# Editing a minibinder against Sedlin

A tryptophan on a helix of Sedlin, from Basidiomycota, marks the site considered here. Valine and methionine side chains extend this nonpolar surface toward a proline-containing loop. The binder is a helical minibinder of 78 residues. All structures and binding effects described here are computed, and none is measured.

Target sequence: MSYYFCIVGTRDNPIYQADLASKPAGFGRYNDKHVLQMIAHSSLDVVEDKQFSNNNAMYLKAVDRMNEWTTSAFIAPGNIKFLILHEHKLDDGIRNFFFDVWELFVKVMMNPFHDLNQPIQSASFDAKVRASARKHL

Starting binder sequence: SREAFIEAIREKIKTAPPFKQMFLILLLLKESGASLAEVFKDFPDILPEERLRSLFEIAKAMGQKELAEEVRELLERN

Modelled complex:
């Protein structure tokens, strides 16, 4: 069982993606990354609809569901979106994870030479995201 | 040098997209010690409410409580 996490830029472009808290795939449950990417991308329209109809909260719990995958979202300032695909999680762990990653993301963006929509390829960032996932997810 | 770094930040602000500008402006305030009022004269595009809200959230995430409070007071005036 895995979580699929991604950060989507202001042009709906991928900035970061990771398979988090993965378990050995069972027969017929193999996670094809292309399928997970497609599910996450299809959720963007639903996330945008929820964002405009109720814009007081940054965290949008369980905004979309496709098959066994539920999408939760975090709307950062400037319309950067964090998306996580999860199967059956209904607690504050995802919210805490999102806020941890938001702080990590801010630190990346404080680098004046890192452009806004530039992919994050830092091994340190990846390690910290994965550590937060182990702690909260 | 520090002055060279500050000047590089100012040059980068001129070409950065709006959301990135907010990070660079907060970095400029932190590194140069300039006041928010001085920055508003140089970069007036940060005055709209949605931009000030972005600055507030970024300042909070940076742990800069005094700056976040200053931005919050500006938001309440409008």
């Amino acid at each position: 069982m895995s979580y699929y996490f991604c950060i989507v830029g202001t042009r709906d472009n991928p900035i970061y993606q990771a398979d988090l808290a993965s378990k050995p795939a069972g027969f017929g449950r193999y996670n094809d990354k292309h399928v997970l990417q497609m599910i996450a991308h299809s959720s963007l329209d639903v996330v945008e609809d929820k964002q405009f109809s109720n814009n007081n909260a940054m965290y949008l719990k369980a905004v979309d569901r496709m098959n066994e995958w539920t999408t939760s979202a975090f709307i950062a300032p400037g319309n950067i979106k964090f998306l996580i695909l999860h199967e059956h999680k209904l607690d504050d762990g995802i919210r805490n994870f999102f806020f941890d990653v938001w702080e990590l993301f801010v630190k990346v963006m404080m680098n004046p030479f890192h452009d806004l929509n530039q992919p994050i390829q830092s091994a340190s960032f990846d390690a910290k995201v994965r550590a937060s996932a182990r702690k909260h997810l | 040098s520090r002055e060279a770094f500050i000047e590089a930040i100012r040059e980068k602000i001129k070409t950065a997209p709006p959301f990135k500008q907010m990070f660079l402006i907060l970095l400029l305030l932190k590194e140069s010690g300039a006041s928010l009022a001085e920055v508003f004269k140089d970069f007036p595009d940060i005055l709209p409410e949605e931009r000030l809200r972005s600055l507030f959230e970024i300042a909070k995430a940076m742990g800069q409580k005094e700056l976040a409070e200053e931005v919050r007071e500006l938001l309440e005036r409008n």

At the start, the binder's second helix lays Phe19, Lys20, Phe23, Leu24 and Leu27 against the target. Its fourth helix brings Ile58, Ala61 and Met62 to the target helix bearing Trp102, Val106 and Met110. Each design modifies the best design so far, initially the starting binder, and is compared with it. Edits always refer to binder positions.

## Lys20Gln, Phe23Asn and Leu24Val

With Lys20Gln, Phe23Asn and Leu24Val in the second helix, predicted affinity falls. Before the edits, Lys20 hydrogen-bonds to the target backbone at Met109, Asn111 and His114, Phe23 rests on the target's Val106, Met109 and Met110, and Leu24 touches its Pro112. The variant cannot be placed reliably. Losing both a charged hydrogen-bond donor and a broad nonpolar ring is a plausible cause, though the effects are not separated.

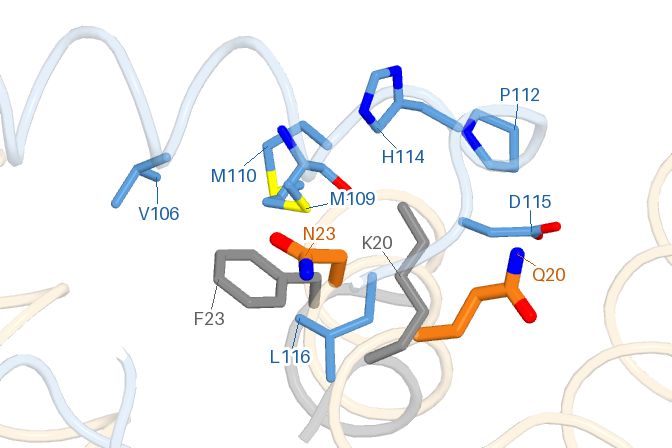
Phe23Asn and Lys20Gln are overlaid on the earlier pose near target Val106, Met109, Met110 and His114, with old side chains gray, new ones orange and target residues blue. In every panel, a dashed line is a polar contact in that particular model; the description keeps to bonds found in a majority of the models.

## Phe19Ile, Phe23Leu and Leu27Ile

The design carrying Phe19Ile, Phe23Leu and Leu27Ile is a poorer predicted binder. In the starting binder, Phe19 covers the target's Pro77, Gly78, Ile80 and Leu116, while Leu27, beyond Phe23, meets its Met110 and Pro112. No dependable pose emerges after the edits. All the replacements are hydrophobic, which suggests that shape matters as well: branched chains may not cover what flat rings do.

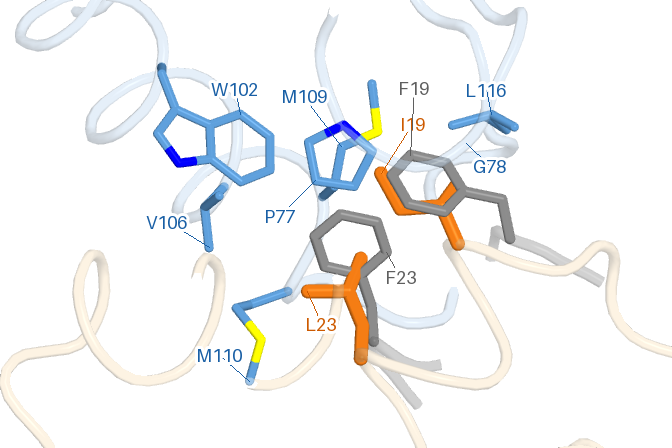
Phe19Ile and Phe23Leu are shown with target Pro77, Gly78, Trp102, Val106, Met109 and Leu116.

## Lys20Arg and Phe23Tyr

Lys20Arg together with Phe23Tyr is predicted to weaken binding. The binder's position becomes uncertain although both edits are conservative. Arginine keeps the charge, but its wide, flat tip may not fit the target backbone around Asn111 as lysine's compact amino group does. Tyrosine adds a hydroxyl to a ring that lies on nonpolar target side chains. Either could be responsible.

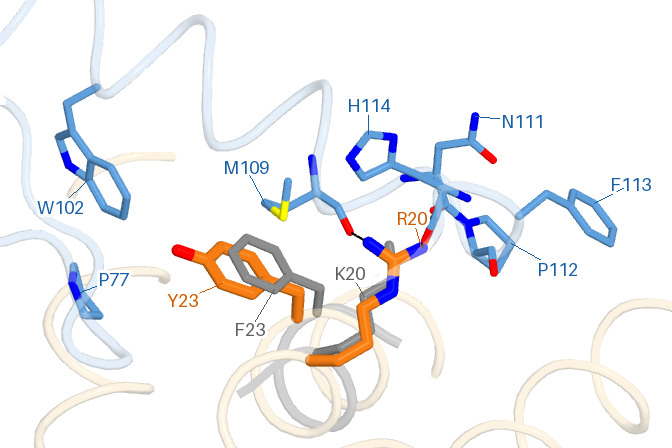
Lys20Arg and Phe23Tyr appear beside target Trp102, Met109, Asn111 and His114.

## Lys20Ser and Leu27Ser

Predicted affinity falls with Lys20Ser and Leu27Ser. The modelled complex is too uncertain to define new contacts. Serine is probably too short to reach the backbone groups that Lys20 binds, and at position 27 it offers little nonpolar surface to the target's Met110 and Pro112.

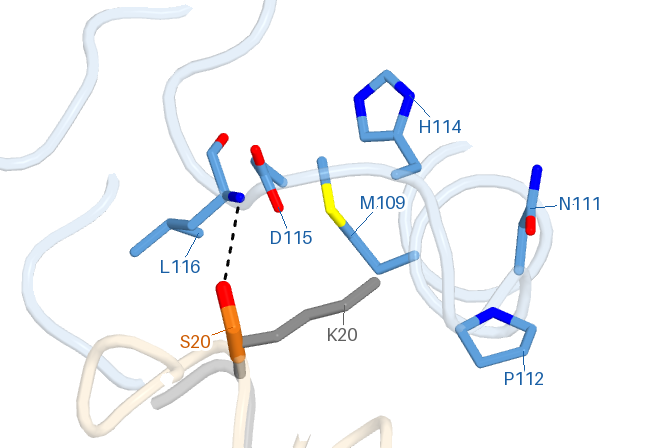
Lys20Ser is shown against target Met109, Asn111, Pro112 and His114.

## Phe19His, Phe23Leu and Ala61Phe

Phe19His, Phe23Leu and Ala61Phe make a much poorer predicted binder. The original residues span the site, from Phe19 at the target's Leu116 to Ala61, in the fourth helix, at its Trp102 and Val106. The variant has no trustworthy pose. A more polar ring at 19, a smaller side chain at 23 and added bulk at 61 could each disturb that fit.

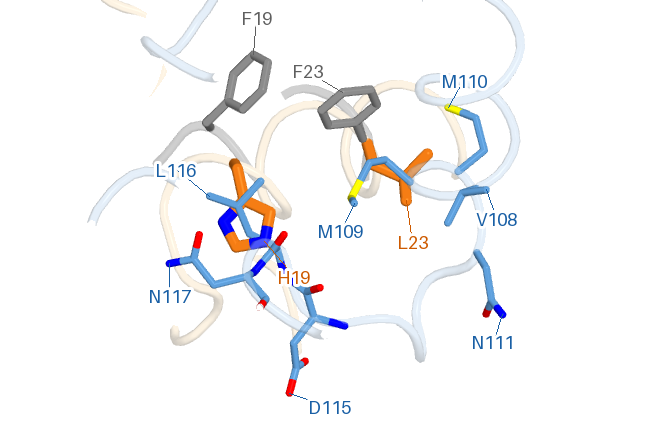
Phe23Leu and Phe19His are laid onto the earlier pose near target Met109, Met110, Asp115 and Leu116.

## Leu27Met and Ile58Ser

Combining Leu27Met with Ile58Ser is predicted to weaken binding greatly. Leu27 originally meets the target's Met110 and Pro112, and Ile58 leans on its Trp102; afterward the binder finds no settled placement. Serine would leave the tryptophan without a substantial hydrophobic partner, although the more flexible methionine may also contribute. None of the edits up to this point is kept.

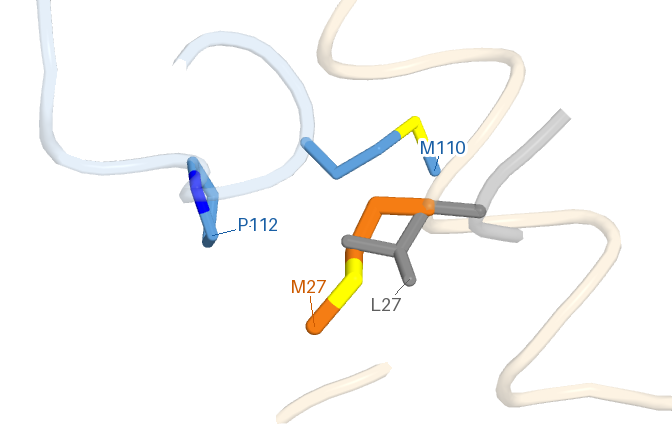
Leu27Met is overlaid on the earlier pose beside target Met110 and Pro112.

## Gln64Met

With Gln64Met, predicted affinity rises sharply. Position 64 lies in the loop after the fourth helix, and neither side chain makes a consistent contact with the target. Elsewhere, binder Leu26 gains contact with the target's Met110, and binder Met62 with its Val106. Methionine may help the binder's own helices settle into a better arrangement, but the contacts do not establish this. The variant becomes the best design so far.

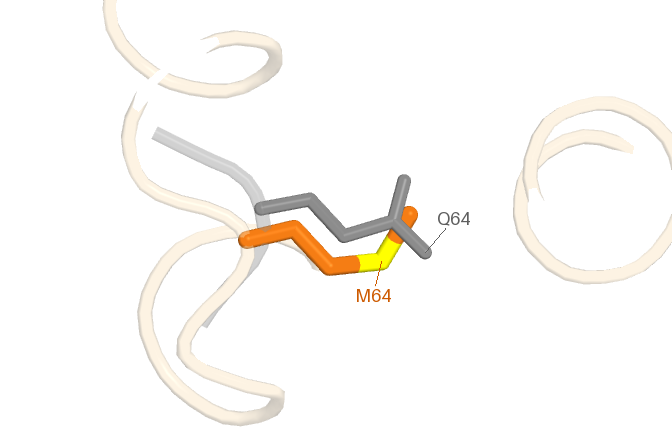
Gln64Met is shown with no target residue near enough to draw.

## Lys20Arg and Leu26Tyr

Adding Lys20Arg and Leu26Tyr gives a far poorer predicted binder. In the best design so far, Lys20 makes its backbone hydrogen bonds and touches the target's Pro112, while Leu26 lies against its Met110. The edited binder cannot be positioned with confidence. Arginine again accompanies a predicted loss, consistent with a need for lysine's geometry, but the bulky tyrosine could also be at fault.

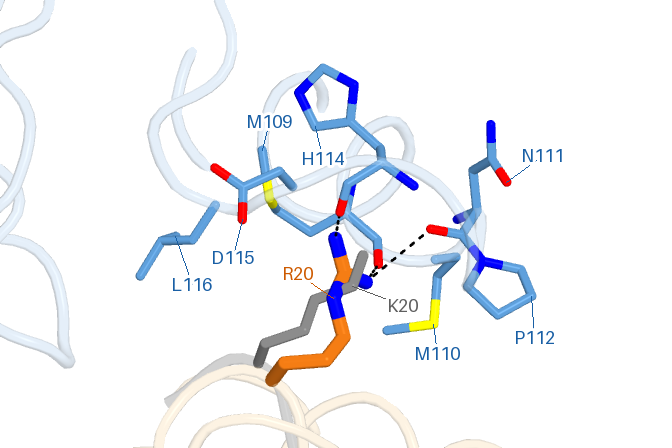
Lys20Arg is drawn with target Met109, Asn111, Pro112 and His114.

## Ile58Phe and Ala61Leu

Predicted affinity falls steeply with Ile58Phe and Ala61Leu. These positions lie about a helical turn apart, with Ile58 on the target's Trp102 and Ala61 against its Trp102, Glu103 and Val106. No reliable complex results. Both edits enlarge nonpolar side chains, so crowding between the helices is a reasonable inference.

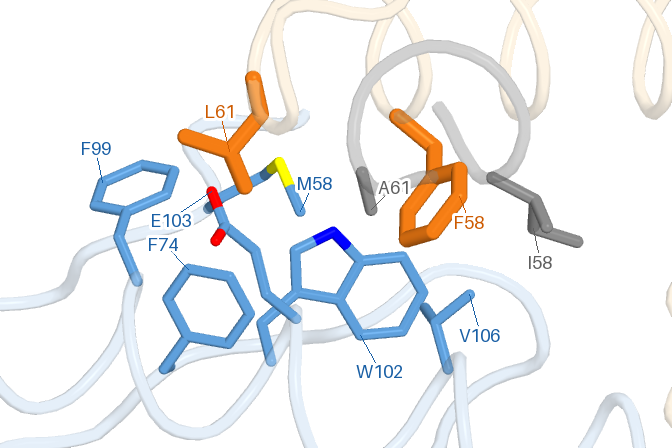
Ala61Leu and Ile58Phe are superposed on the earlier pose near target Phe99, Trp102, Glu103 and Val106.

## Phe5Thr, Phe19Met and Leu24Phe

The combination of Phe5Thr, Phe19Met and Leu24Phe is predicted to weaken binding substantially. In the first helix, Thr5 loses the contact that Phe5 makes with the target's Pro112. Binder Leu27 also leaves that proline, while Phe24 touches it as Leu24 does. Met19 retains the target's Pro77, Gly78 and Leu116 but misses its Ile80. New contacts from binder Lys20 to target Leu116 and binder Glu57 to target Met58 evidently do not compensate. Thinner coverage of the proline may be part of the cost.

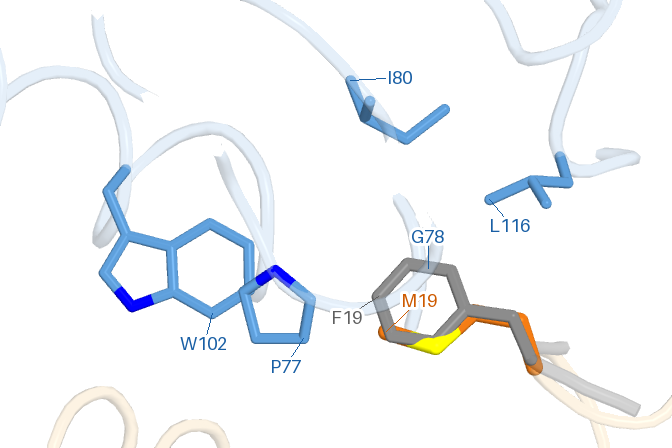
Phe19Met is shown among target Pro77, Gly78, Ile80 and Leu116.

## Arg51Gln and Ala61Glu

Arg51Gln with Ala61Glu yields a much poorer predicted binder. Position 51, in the fourth helix, has no persistent target contact before or after. Glu61 keeps alanine's neighbors but places a negative charge close to the target's Glu103. Binder Leu26 and Met62 also lose their respective contacts with the target's Met110 and Val106. Repulsion and extra bulk may be easing the helices apart.

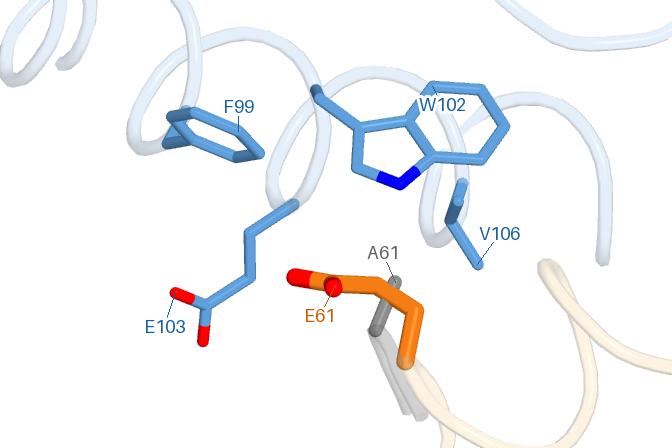
Ala61Glu is shown beside target Phe99, Trp102, Glu103 and Val106.

## Ala61Glu

For Ala61Glu alone, predicted affinity falls markedly. The close fit of alanine against the target's Trp102, Glu103 and Val106 gives way to an uncertain pose. This edit is therefore enough for a large predicted loss without Arg51Gln, probably because a long acidic side chain suits neither the space nor the neighboring charge.

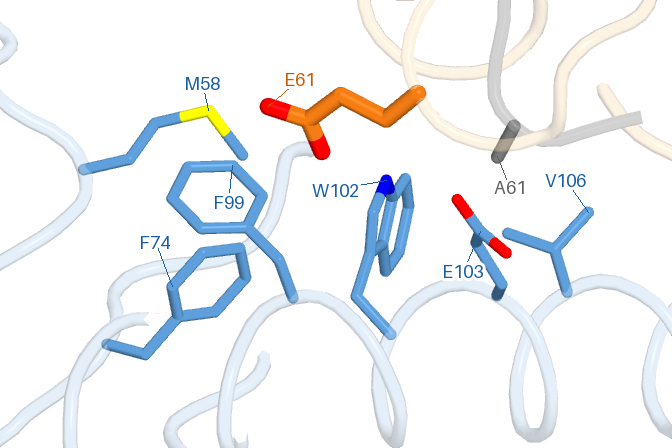
Ala61Glu is laid onto the earlier pose near target Phe99, Trp102, Glu103 and Val106.

## Ala61Gly

Ala61Gly is predicted to weaken binding severely. It removes the methyl group facing the target's Trp102 and Val106, and the binder no longer has a well-defined placement. Glycine may leave a gap and also make the helix less stable. Together with the larger replacements, this suggests that alanine is about the size the space accepts. The Gln64Met variant remains the best design so far.

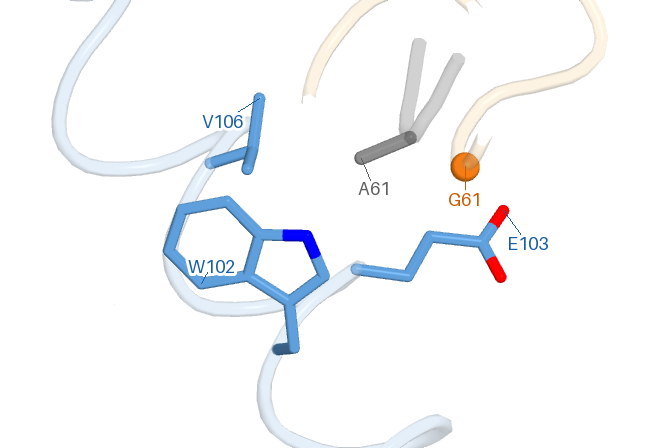
Ala61Gly appears with target Trp102, Glu103 and Val106.

## Ser32Thr and Met62Ala

Ser32Thr and Met62Ala produce a better predicted binder. Position 32, in the second helix, stays clear of the target. Met62 lies against the target's Val106, Lys107 and Met110, whereas Ala62 only grazes Val106 and Met110. Binder Met64 now reaches the target's Met110, perhaps because the shorter side chain makes room. Neither edit is tested alone, and both are carried forward.

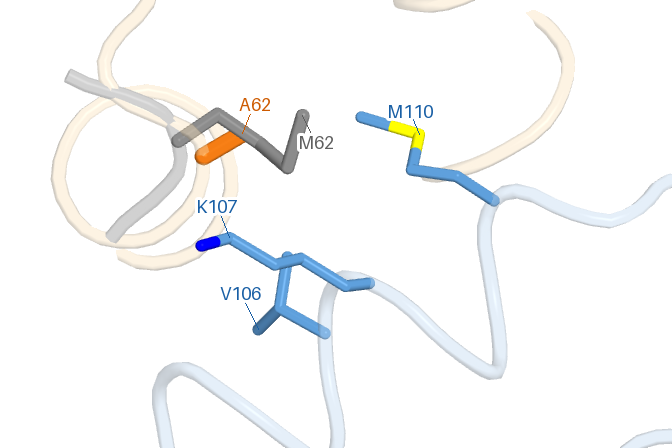
Met62Ala is shown with target Val106, Lys107 and Met110.

## Ala61Glu with alanine at position 62

When Ala61Glu is made in this new background, predicted affinity again falls sharply. Glu61 loses alanine's contacts with the target's Trp102, Glu103 and Val106 and merely brushes its Phe99. Binder Met64 leaves the target's Met110, while binder Phe5 gains its Phe113. The pattern suggests that the binder shifts away from the target helix even with a smaller neighbor at 62. The edit is not kept.

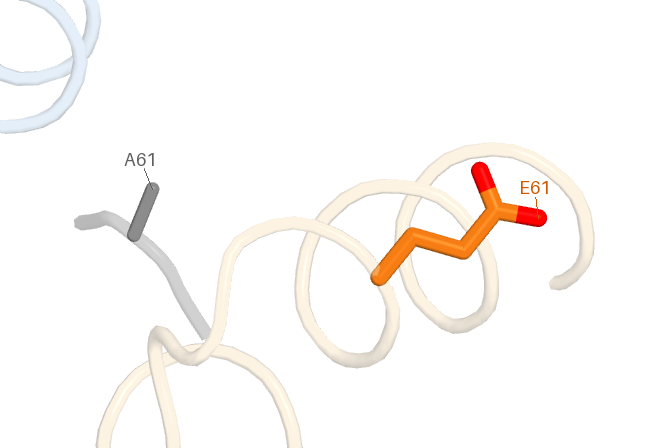
Ala61Glu is shown with the old binder laid onto the new pose and no target residue close enough to draw.

## Leu24Gly, Leu26Pro and Ala62Val

Together, Leu24Gly, Leu26Pro and Ala62Val are predicted to strengthen binding. Val62 sits against the target's Val106 and Met110, which alanine only skims. Gly24 gives up leucine's contact with the target's Pro112, and both Gly24 and Pro26 touch its Met110 only lightly.

The surrounding interface rearranges. Binder Lys12 and Ile13 meet the target's Pro112 as Phe5 leaves it, and Lys20 gains the target's Asp115. Binder Pro17 loses target Leu116, and binder Phe19 loses target Ile80. Glycine and proline usually destabilize helices; here they may let the first helix approach differently, or simply be tolerated while valine improves the fit. All three edits enter the best design so far.

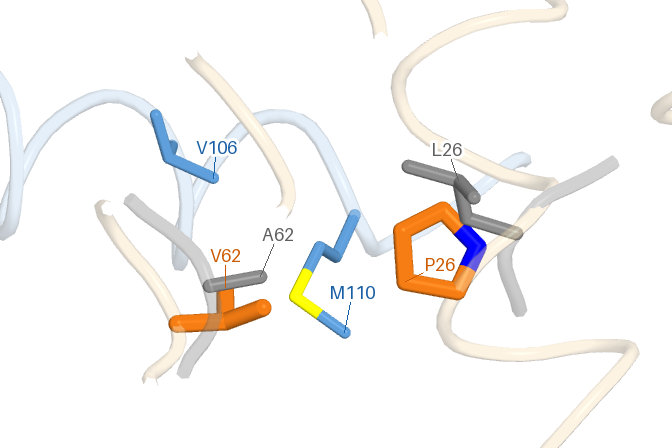
Ala62Val and Leu26Pro are drawn with target Val106 and Met110.

## Ile9Phe and Lys20Val

The design with Ile9Phe and Lys20Val is a far poorer predicted binder. Beforehand, Ile9 in the first helix rests on the target's Pro112, and Lys20 adds contacts with its Asp115 and Leu116 to the backbone hydrogen bonds. The variant has no convincing pose. Valine's side chain cannot make those bonds, and phenylalanine may crowd the proline. Neither edit is kept.

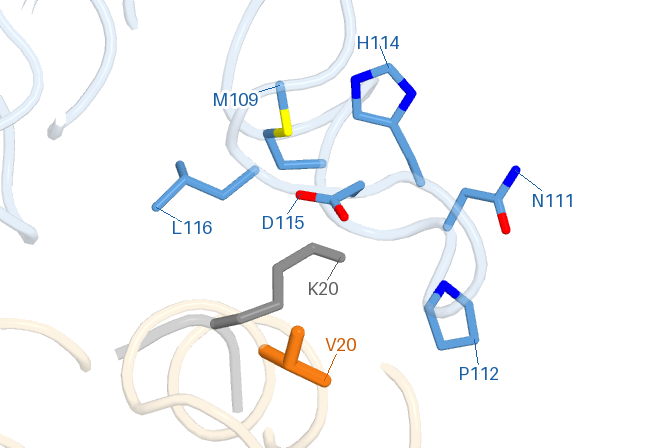
Lys20Val is shown near target Met109, Asn111, His114, Asp115 and Leu116.

## The resulting binder

The best design overall carries Leu24Gly, Leu26Pro, Ser32Thr, Met62Val and Gln64Met. It is a much better predicted binder than the starting design, and its interface is modelled with confidence.

Final binder sequence: SREAFIEAIREKIKTAPPFKQMFGIPLLLKETGASLAEVFKDFPDILPEERLRSLFEIAKAVGMKELAEEVRELLERN

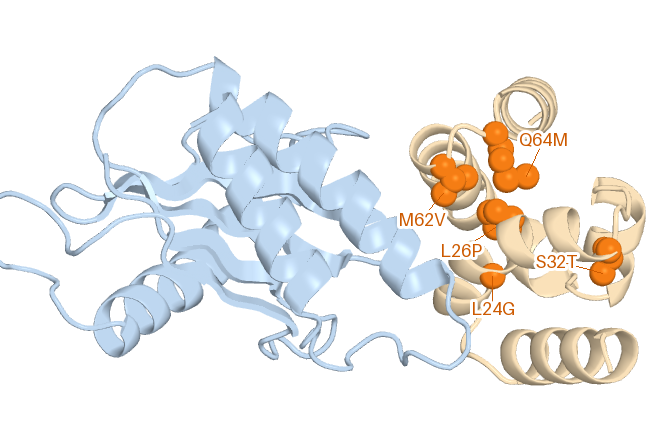
The whole final complex has the target in pale blue, the binder in pale orange and side chains that differ from the start as orange spheres.

## What the predictions favor against Sedlin

The predictions favor a largely nonpolar interface with a lysine at binder position 20, hydrogen-bonded to the target backbone at Met109, Asn111 and His114. On either side they favor aromatic rings: Phe19 over the target's Pro77, Gly78 and Leu116, and Phe23 over its Trp102, Phe105, Val106 and Met109. Every design replacing one of these binder residues has lower predicted affinity, even with similar chemistry, although each also carries other edits.

Along the target helix, the preferred arrangement puts binder Ile58 on Trp102, Ala61 against Trp102, Glu103 and Val106, and a compact Val62 on Val106 and Met110. The target's Pro112 is covered by the binder's Ile9, Lys12, Ile13 and Leu27, largely through nonpolar surface. Methionine at binder position 64 gives the only predicted gain isolated to one edit, apparently indirectly.

The clearest changes to avoid are glutamate and glycine at binder position 61, each sufficient for a large predicted loss. Combined edits also argue against bulky residues at 58 and 61, and against small polar residues at 23, 27 and 58.